# Substitutions at a nanobody interface with a bacterial DUF192 protein

The surface covered by the nanobody comprised a leucine-bearing helix, glycine-rich loops, and strands presenting phenylalanines and a glutamate. It belonged to a bacterial DUF192 domain-containing protein. All structures and binding effects here were computed, so experiments might show something different.

Target sequence: MTLETSWLSWGEAKLSIEVAFSLEDKLQGLSGRPFLPEDQGLLFLFDPPERAGVGMQGVGFPLSVAFLSDAFKILAFHDLMPDDPEVLVAPQPIRAFLEVNQGWFERKGLQVGDHLAFTEQARWIRPPRRMGFV

Starting nanobody (VHH) sequence: QVQLVESGGGLVQAGGSLRLSCAASGSYFSVMTAGWYRQAPGKQRELVAAISSGGSTTYADSVKGRFTLSRDNAKNTVYLQMNSLKPEDTAVYYCNVRKRVAYWGQGTQVTVSS

Computed backbone of the complex, before any changes:
Amino acid sequence: MTLETSWLSWGEAKLSIEVAFSLEDKLQGLSGRPFLPEDQGLLFLFDPPERAGVGMQGVGFPLSVAFLSDAFKILAFHDLMPDDPEVLVAPQPIRAFLEVNQGWFERKGLQVGDHLAFTEQARWIRPPRRMGFV
Amino acid sequence: QVQLVESGGGLVQAGGSLRLSCAASGSYFSVMTAGWYRQAPGKQRELVAAISSGGSTTYADSVKGRFTLSRDNAKNTVYLQMNSLKPEDTAVYYCNVRKRVAYWGQGTQVTVSS
């Protein structure tokens, strides 16, 4: 399965991302992958924003998660360990959460309150519905 | 997006029983873990019971032997049978479904009077 790809930026820095847009893609996430390259992430995108959670079922390596507001402002960071049975709850309705290798946000100097942006003009902020999940 | 609708909460005397139900929207319920969390005033939300897509169950120690969790994938529904209820079971009970992304319902109040 191939997810749509894009880039997020802040200042001169950027991160290559895959985007989980459909419910099917969100349910899969990074499950079954052996690793995530250091400068890659997976963005779970919600439109409209909603209060969703994050679980680690099927992910065998440590992740860090950032919850993002409707304006893609970083609301919070959390670290998640493999096979953690706990479900992490978003602090408010969110536009997205971003998964990266654990520690990556700290290594890049990102802080709560920073804004991220799509470098390619988020052409599919609201893409056409492709499959019915009815 | 998955919407969850809980039902079956209410007021019951200690020693009584309640059955909670939670219906999930969409066509992916059968591949998700489903379950219940609860939150009493001033306490953190805690796992009560969970049932995997394959039917394996997990229970909090405080409810083992008294609560039974089951699922009906044809109806996209998870059930919590709560027997031998105690005042300490008083809480808002939240239905949850999850895999990599998780969703909760709005909660249903369970109150157990002595």
């Amino acid at each position: 399965m191939t997810l749509e790809t894009s880039w997020l930026s802040w200042g001169e820095a950027k991160l290559s991302i895959e985007v989980a847009f459909s419910l099917e893609d969100k349910l899969q996430g990074l499950s079954g992958r052996p690793f995530l390259p250091e400068d890659q992430g997976l963005l779970f995108l919600f439109d409209p924003p909603e209060r969703a959670g994050v679980g680690m079922q099927g992910v065998g390596f440590p992740l860090s998660v950032a919850f993002l507001s409707d304006a893609f402002k970083i609301l919070a960071f959390h670290d998640l360990m493999p096979d953690d049975p706990e479900v992490l709850v978003a602090p408010q309705p969110i536009r997205a959460f971003l998964e990266v290798n654990q520690g990556w946000f700290e290594r890049k100097g990102l802080q709560v309150g920073d804004h991220l942006a799509f470098t390619e003009q988020a052409r599919w902020i609201r893409p056409p519905r492709r499959m019915g999940f009815v | 997006q998955v919407q969850l609708v809980e039902s079956g909460g209410g007021l019951v005397q200690a020693g009584g029983s309640l059955r909670l139900s939670c219906a999930a929207s969409g066509s992916y319920f059968s591949v998700m873990t489903a379950g219940w969390y609860r939150q009493a005033p001033g306490k953190q939300r805690e796992l009560v019971a969970a049932i995997s897509s394959g039917g394996s169950t997990t229970y909090a120690d405080s409810v083992k032997g008294r609560f039974t969790l089951s699922r009906d994938n044809a109806k996209n529904t998870v059930y919590l049978q709560m027997n031998s209820l105690k005042p300490e079971d008083t809480a808002v009970y939240y239905c949850n479904v999850r895999k990599r992304v998780a969703y909760w319902g709005q909660g249903t109040q369970v109150t157990v009077s002595s």

Residues were numbered sequentially along each chain, without an antibody numbering scheme. At the start, the binder's CDR3 lay along target Gly53 and Gly55 and reached toward Phe44 and Glu99, while CDR1 rested on the helix. Each trial was built on and compared with the working design, the best found up to that point.

## 1. S27L/Y28H/A102V

In our computational screen, S27L/Y28H/A102V was predicted to weaken binding. In the binder, CDR1 Ser27 had made no steady contact, Tyr28 had covered target Leu23, Glu24 and Leu27, and CDR3 Ala102 had shared a backbone hydrogen bond with target Gly53. Histidine may have suited the leucines less well, but the variant could not be placed reliably and the cause stayed open.

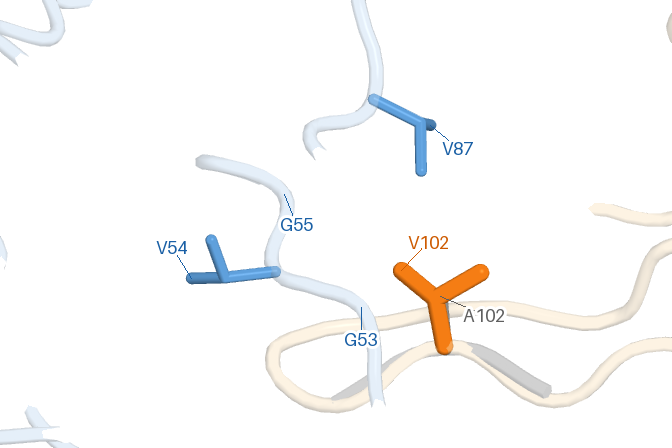
A102V near target Gly53, Val54, Gly55 and Val87, with the old side chain gray, the new one orange and target residues blue. Dashes in these pictures mark polar contacts in a single prediction; the description keeps to bonds found in a majority of the models.

## 2. K99N/A102S

Modeling suggested that, upon K99N/A102S, the binder lost affinity for the target. Its CDR3 residues Lys99 and Ala102 had lain against target Leu27 and Gly53, respectively. Both replacements were small and polar, but no dependable complex emerged to show what they did.

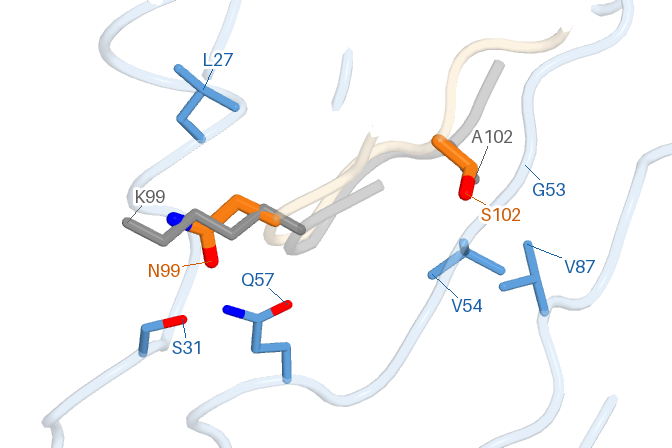
K99N/A102S near target Leu27, Ser31, Gly53 and Gln57.

## 3. T33N/R100Q

In this binder, T33N/R100Q greatly boosted predicted binding, and the variant became the working design. CDR3 Arg100 had formed a salt bridge with target Glu99. Gln100 replaced this with a hydrogen bond, kept the bonds to target Gly55 and the packing on Phe44 and Val59, and added a bond to the Leu30 backbone. A shorter, neutral amide may have fitted this partly hydrophobic pocket better.

In CDR1, Thr33 had only grazed target Gln57, whereas Asn33 hydrogen-bonded to it through its backbone. Binder Lys99 also gained a backbone bond to target Gly55. Neither substitution could be credited alone.

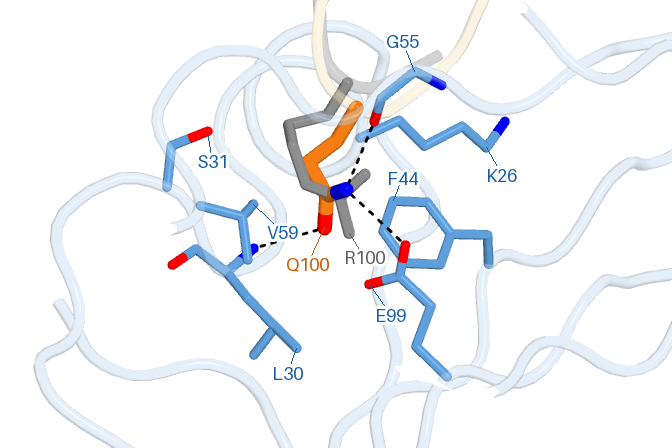
R100Q among target Leu30, Phe44, Gly55, Val59 and Glu99.

## 4. Y28F/R98I

Our screen predicted that Y28F/R98I would weaken binding. Binder Phe28 touched target Leu23 and Leu27 as tyrosine had. In CDR3, Ile98 kept contact with target Val87 and reached Gly55, but could not reproduce arginine's hydrogen bond to the Pro85 backbone. Binder Lys99 also lost its bond to target Gly55, so poorer polar anchoring was a plausible cause.

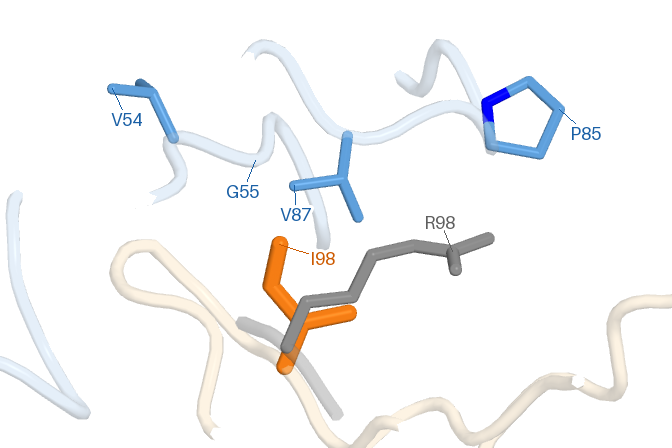
R98I near target Val54, Gly55, Pro85 and Val87.

## 5. M32L/K99N

Modeling suggested that, upon M32L/K99N, the binder lost much of its affinity. CDR1 Met32 and CDR3 Lys99 had both leaned on target Leu27, with the lysine also reaching Gln57. Shortening both may have left the helix poorly covered, although the modeled complex was too uncertain to confirm this.

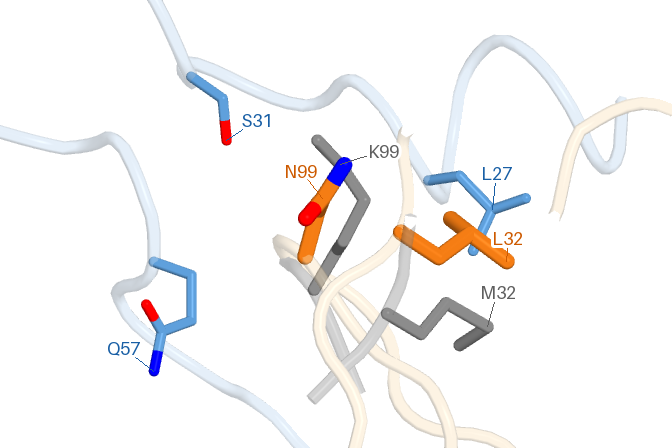
M32L/K99N near target Leu27, Ser31 and Gln57.

## 6. N33F/Y103F

In this binder, N33F/Y103F reduced predicted binding. Phe33 kept the backbone bond to target Gln57 and added packing there, while CDR3 Phe103 met target Leu23 as tyrosine had. These local contacts did not explain the decline. Elsewhere, binder Asn96 left target Val87 and binder Lys99 lost its bond to target Gly55, hinting at a shift in CDR3.

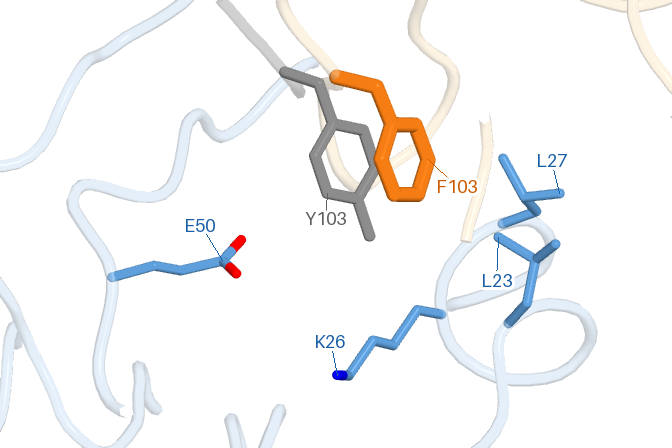
Y103F near target Leu23, Lys26, Leu27 and Glu50.

## 7. V31I/K99N

In our computational screen, V31I/K99N was predicted to strengthen binding substantially, and both substitutions were carried forward. CDR1 Val31 had bonded through its backbone to target Gln57; the larger Ile31 instead packed against helix residues Glu24 and Leu27. Binder Asn99 gave up lysine's contact with Gln57, kept the Gly55 backbone bond and added a hydrogen bond to the target Leu27 backbone. Binder Arg98 now hydrogen-bonded to Gln57.

The pair appeared to grip the helix with both nonpolar and polar contacts. K99N had accompanied predicted losses in trials 2 and 5, so any benefit from it probably depended on its neighbors.

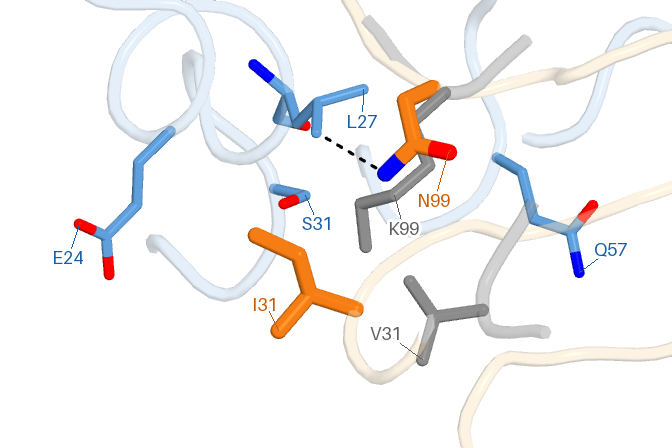
V31I/K99N near target Glu24, Leu27, Ser31 and Gln57.

## 8. Y28V/Y103I

Modeling suggested that, upon Y28V/Y103I, affinity fell sharply. Binder Val28 made no steady contact where tyrosine had covered target Leu23 and Glu24, and binder Ile31 also came off the helix. Ile103 kept tyrosine's contact with target Leu23 and added Leu27, apparently without compensating. Valine may have been too short to hold CDR1 in place.

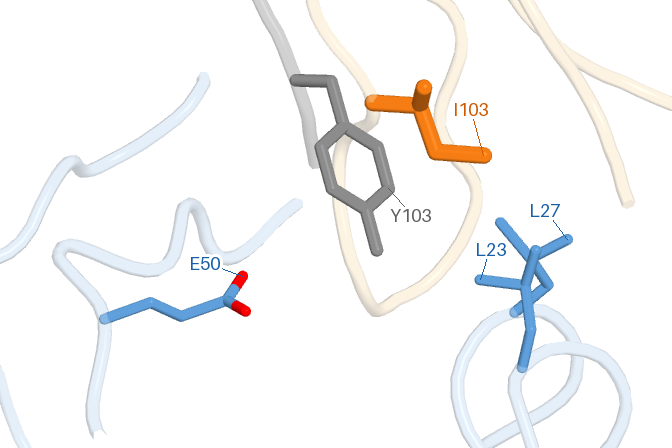
Y103I near target Leu23, Leu27 and Glu50.

## 9. Y28R/N96K/N99T

In this binder, Y28R/N96K/N99T markedly reduced predicted binding. Positive charges replaced Tyr28, beside target Leu23, and CDR3 Asn96, which had only brushed target Val87. Thr99 lacked the amide that had probably bonded to the target Leu27 backbone. Any of these could have mattered, as no reliable binding mode was found.

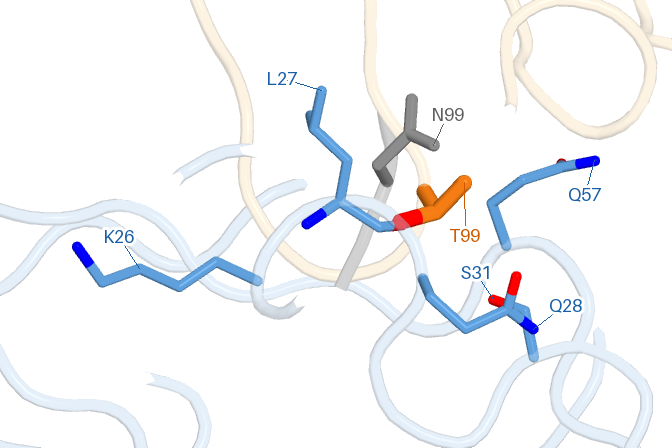
N99T near target Lys26, Leu27, Gln28 and Gln57.

## 10. N96Y/V101I

Our screen predicted that N96Y/V101I would weaken binding considerably. Binder Tyr96 found no steady partner. CDR3 Val101 had nestled against target Lys26, Leu27 and Phe46, sharing a backbone bond with Lys26. Ile101 still touched Lys26 but lost that bond and traded Leu27 and Phe46 for Phe44 and Phe97. Binder Ile31 also left the helix, suggesting that the extra bulk had changed how the loops sat.

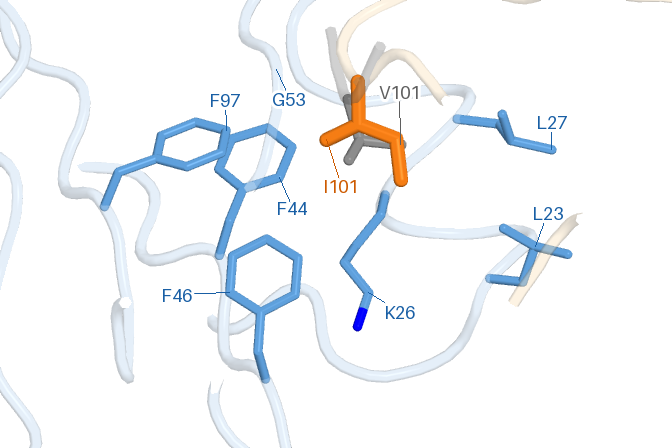
V101I among target Lys26, Leu27, Phe44, Phe46 and Phe97.

## 11. Y28H/Q100V

Modeling suggested that, upon Y28H/Q100V, the binder lost a great deal of affinity. Its position on the target was unresolved. Val100 had no side-chain groups to replace glutamine's hydrogen bonds with target Leu30 and Glu99, a likely cost. His28, replacing the tyrosine on the helix, had also featured in trial 1 and may have contributed.

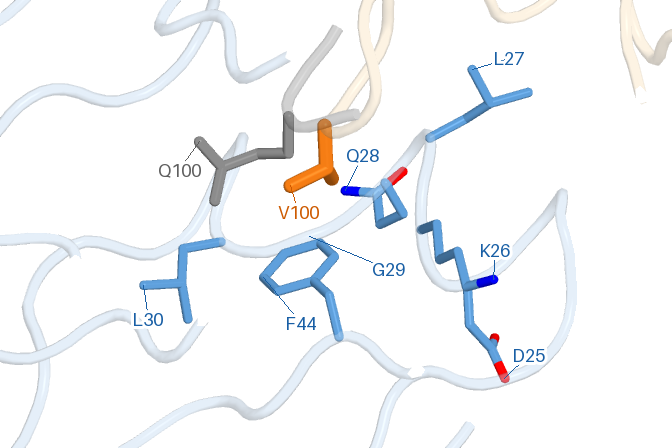
Q100V, with the variant laid onto the earlier design's pose, near target Gln28, Gly29, Leu30 and Phe44.

## 12. Y28F/N99K/Q100R

In this binder, Y28F/N99K/Q100R strongly reduced predicted binding. Phe28 added target Leu27 to tyrosine's contacts, and Arg100 restored the salt bridge with target Glu99. However, Arg100 lacked glutamine's bond to target Leu30 and its packing on Gln28 and Gly29. Binder Lys99 lost the backbone bond to target Gly55, and binder Ile31 left the helix. Charge pairing apparently did not make up for the poorer fit.

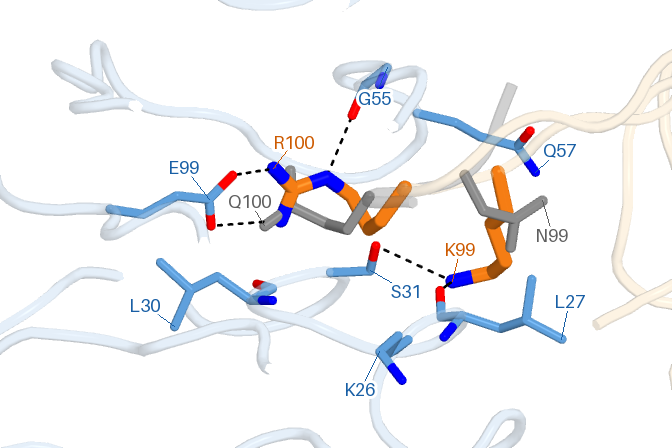
N99K/Q100R near target Leu27, Leu30, Gly55, Gln57 and Glu99.

## 13. S27V/N99M/V101D

In our computational screen, S27V/N99M/V101D was predicted to weaken binding severely. Binder Ser27 had been marginal to the interface, Met99 removed an amide beside the target Leu27 backbone, and Asp101 put a charge where valine had met target Leu27 and Phe46. Burying a carboxylate there would be costly, though without a trustworthy complex this remained an inference.

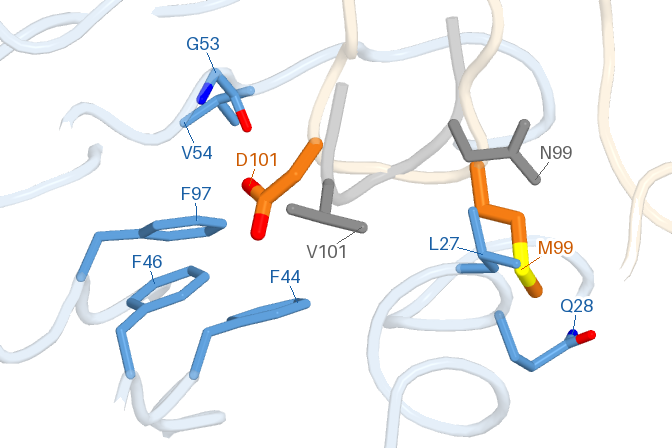
N99M/V101D, with the variant laid onto the earlier design's pose, near target Leu27, Phe44, Phe46 and Phe97.

## 14. Y28L/N33T/Q100R

Modeling suggested that, upon Y28L/N33T/Q100R, the binder lost much of its affinity. Besides replacing the tyrosine on the helix, this reversed trial 3, removing binder Asn33 from target Gln57 and binder Gln100 from its pocket. The new contacts could not be established, but the result agreed with trials 3 and 12 in pointing toward glutamine over arginine.

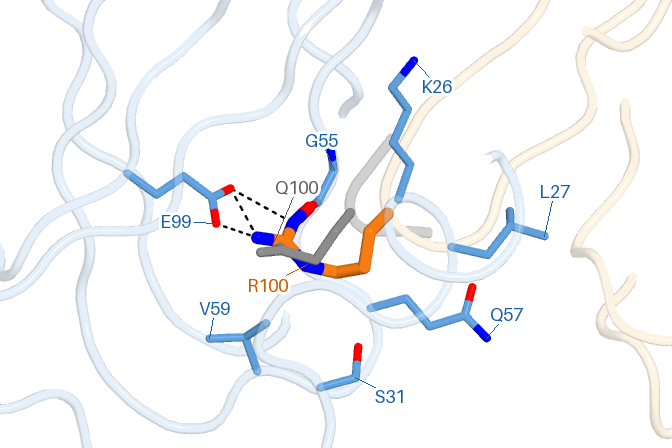
Q100R near target Leu27, Gly55, Val59 and Glu99.

## 15. Y28W/S52N

In this binder, Y28W/S52N greatly reduced predicted binding. CDR2 Asn52, like serine, only skimmed target Gln57. Binder Trp28 touched target Leu27 but lost tyrosine's contacts with Leu23 and Glu24, and binder Ile31 again left the helix. The bulky indole may have crowded out its neighbor.

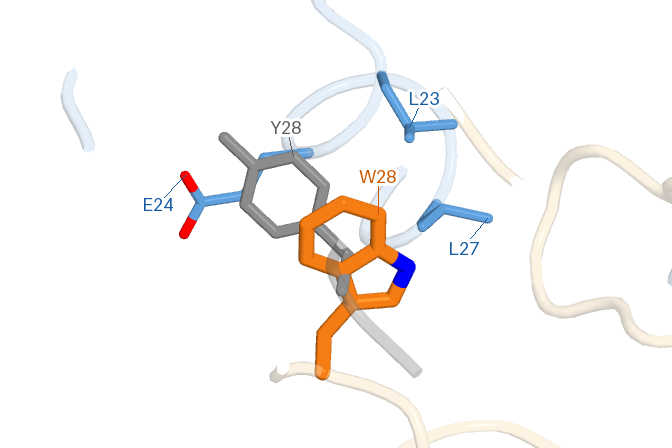
Y28W near target Leu23, Glu24 and Leu27.

## 16. Y28L/A34M/A102S

Our screen predicted that Y28L/A34M/A102S would strengthen binding, and all three substitutions were kept. Binder Leu28 retained tyrosine's contacts with target Leu23 and Glu24 and added Leu27, consistent with a good aliphatic fit. CDR1 Met34, like alanine, made no steady target contact. Binder Ser102 kept the backbone bond to target Gly53 and the packing on Gly53 and Val54, but lost Val87. Y28L and A102S had each appeared in a poorer variant, so the gain could be assigned only to the combination.

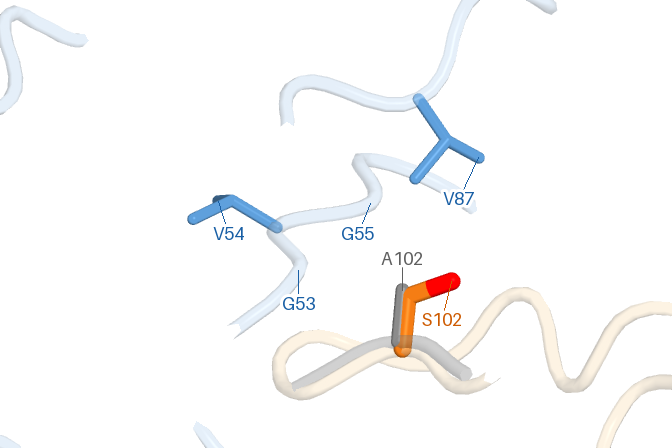
A102S near target Gly53, Val54, Gly55 and Val87.

## What the predictions favored for this target

The trial 16 variant was the best overall, with a confidently modeled interface and much stronger predicted binding than the start. It carried Y28L/V31I/T33N/A34M/K99N/R100Q/A102S.

Final sequence: QVQLVESGGGLVQAGGSLRLSCAASGSLFSIMNMGWYRQAPGKQRELVAAISSGGSTTYADSVKGRFTLSRDNAKNTVYLQMNSLKPEDTAVYYCNVRNQVSYWGQGTQVTVSS

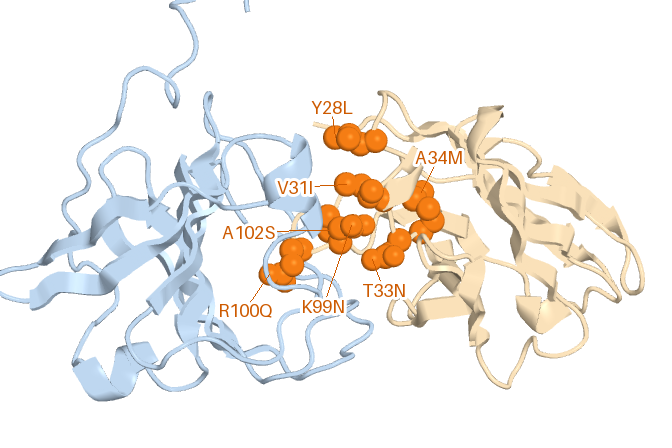
The whole final complex, with the target pale blue, the binder pale orange and side chains that differ from the start as orange spheres.

The predictions favored covering target Leu23, Glu24 and Leu27 with medium-sized nonpolar side chains: binder Leu28, Ile31 and Met32, supported by Tyr103. Loss of Ile31's helix contacts repeatedly accompanied large predicted declines.

In CDR3, they favored neutral amides, with Asn99 at the target Leu27 backbone and Gln100 reaching target Leu30 and Glu99. A compact Val101 suited target Leu27 and Phe46, and a small residue at binder position 102 suited target Gly53. Backbone bonds to target Lys26, Gly53 and Gly55 anchored the loop, while binder Asn33 and Arg98 met target Gln57.

The models argued against valine, histidine, arginine or tryptophan at binder position 28, arginine or valine at 100, and extra bulk or charge at 101. Because substitutions were always tested in groups, these preferences remained inferences that could depend on neighboring residues.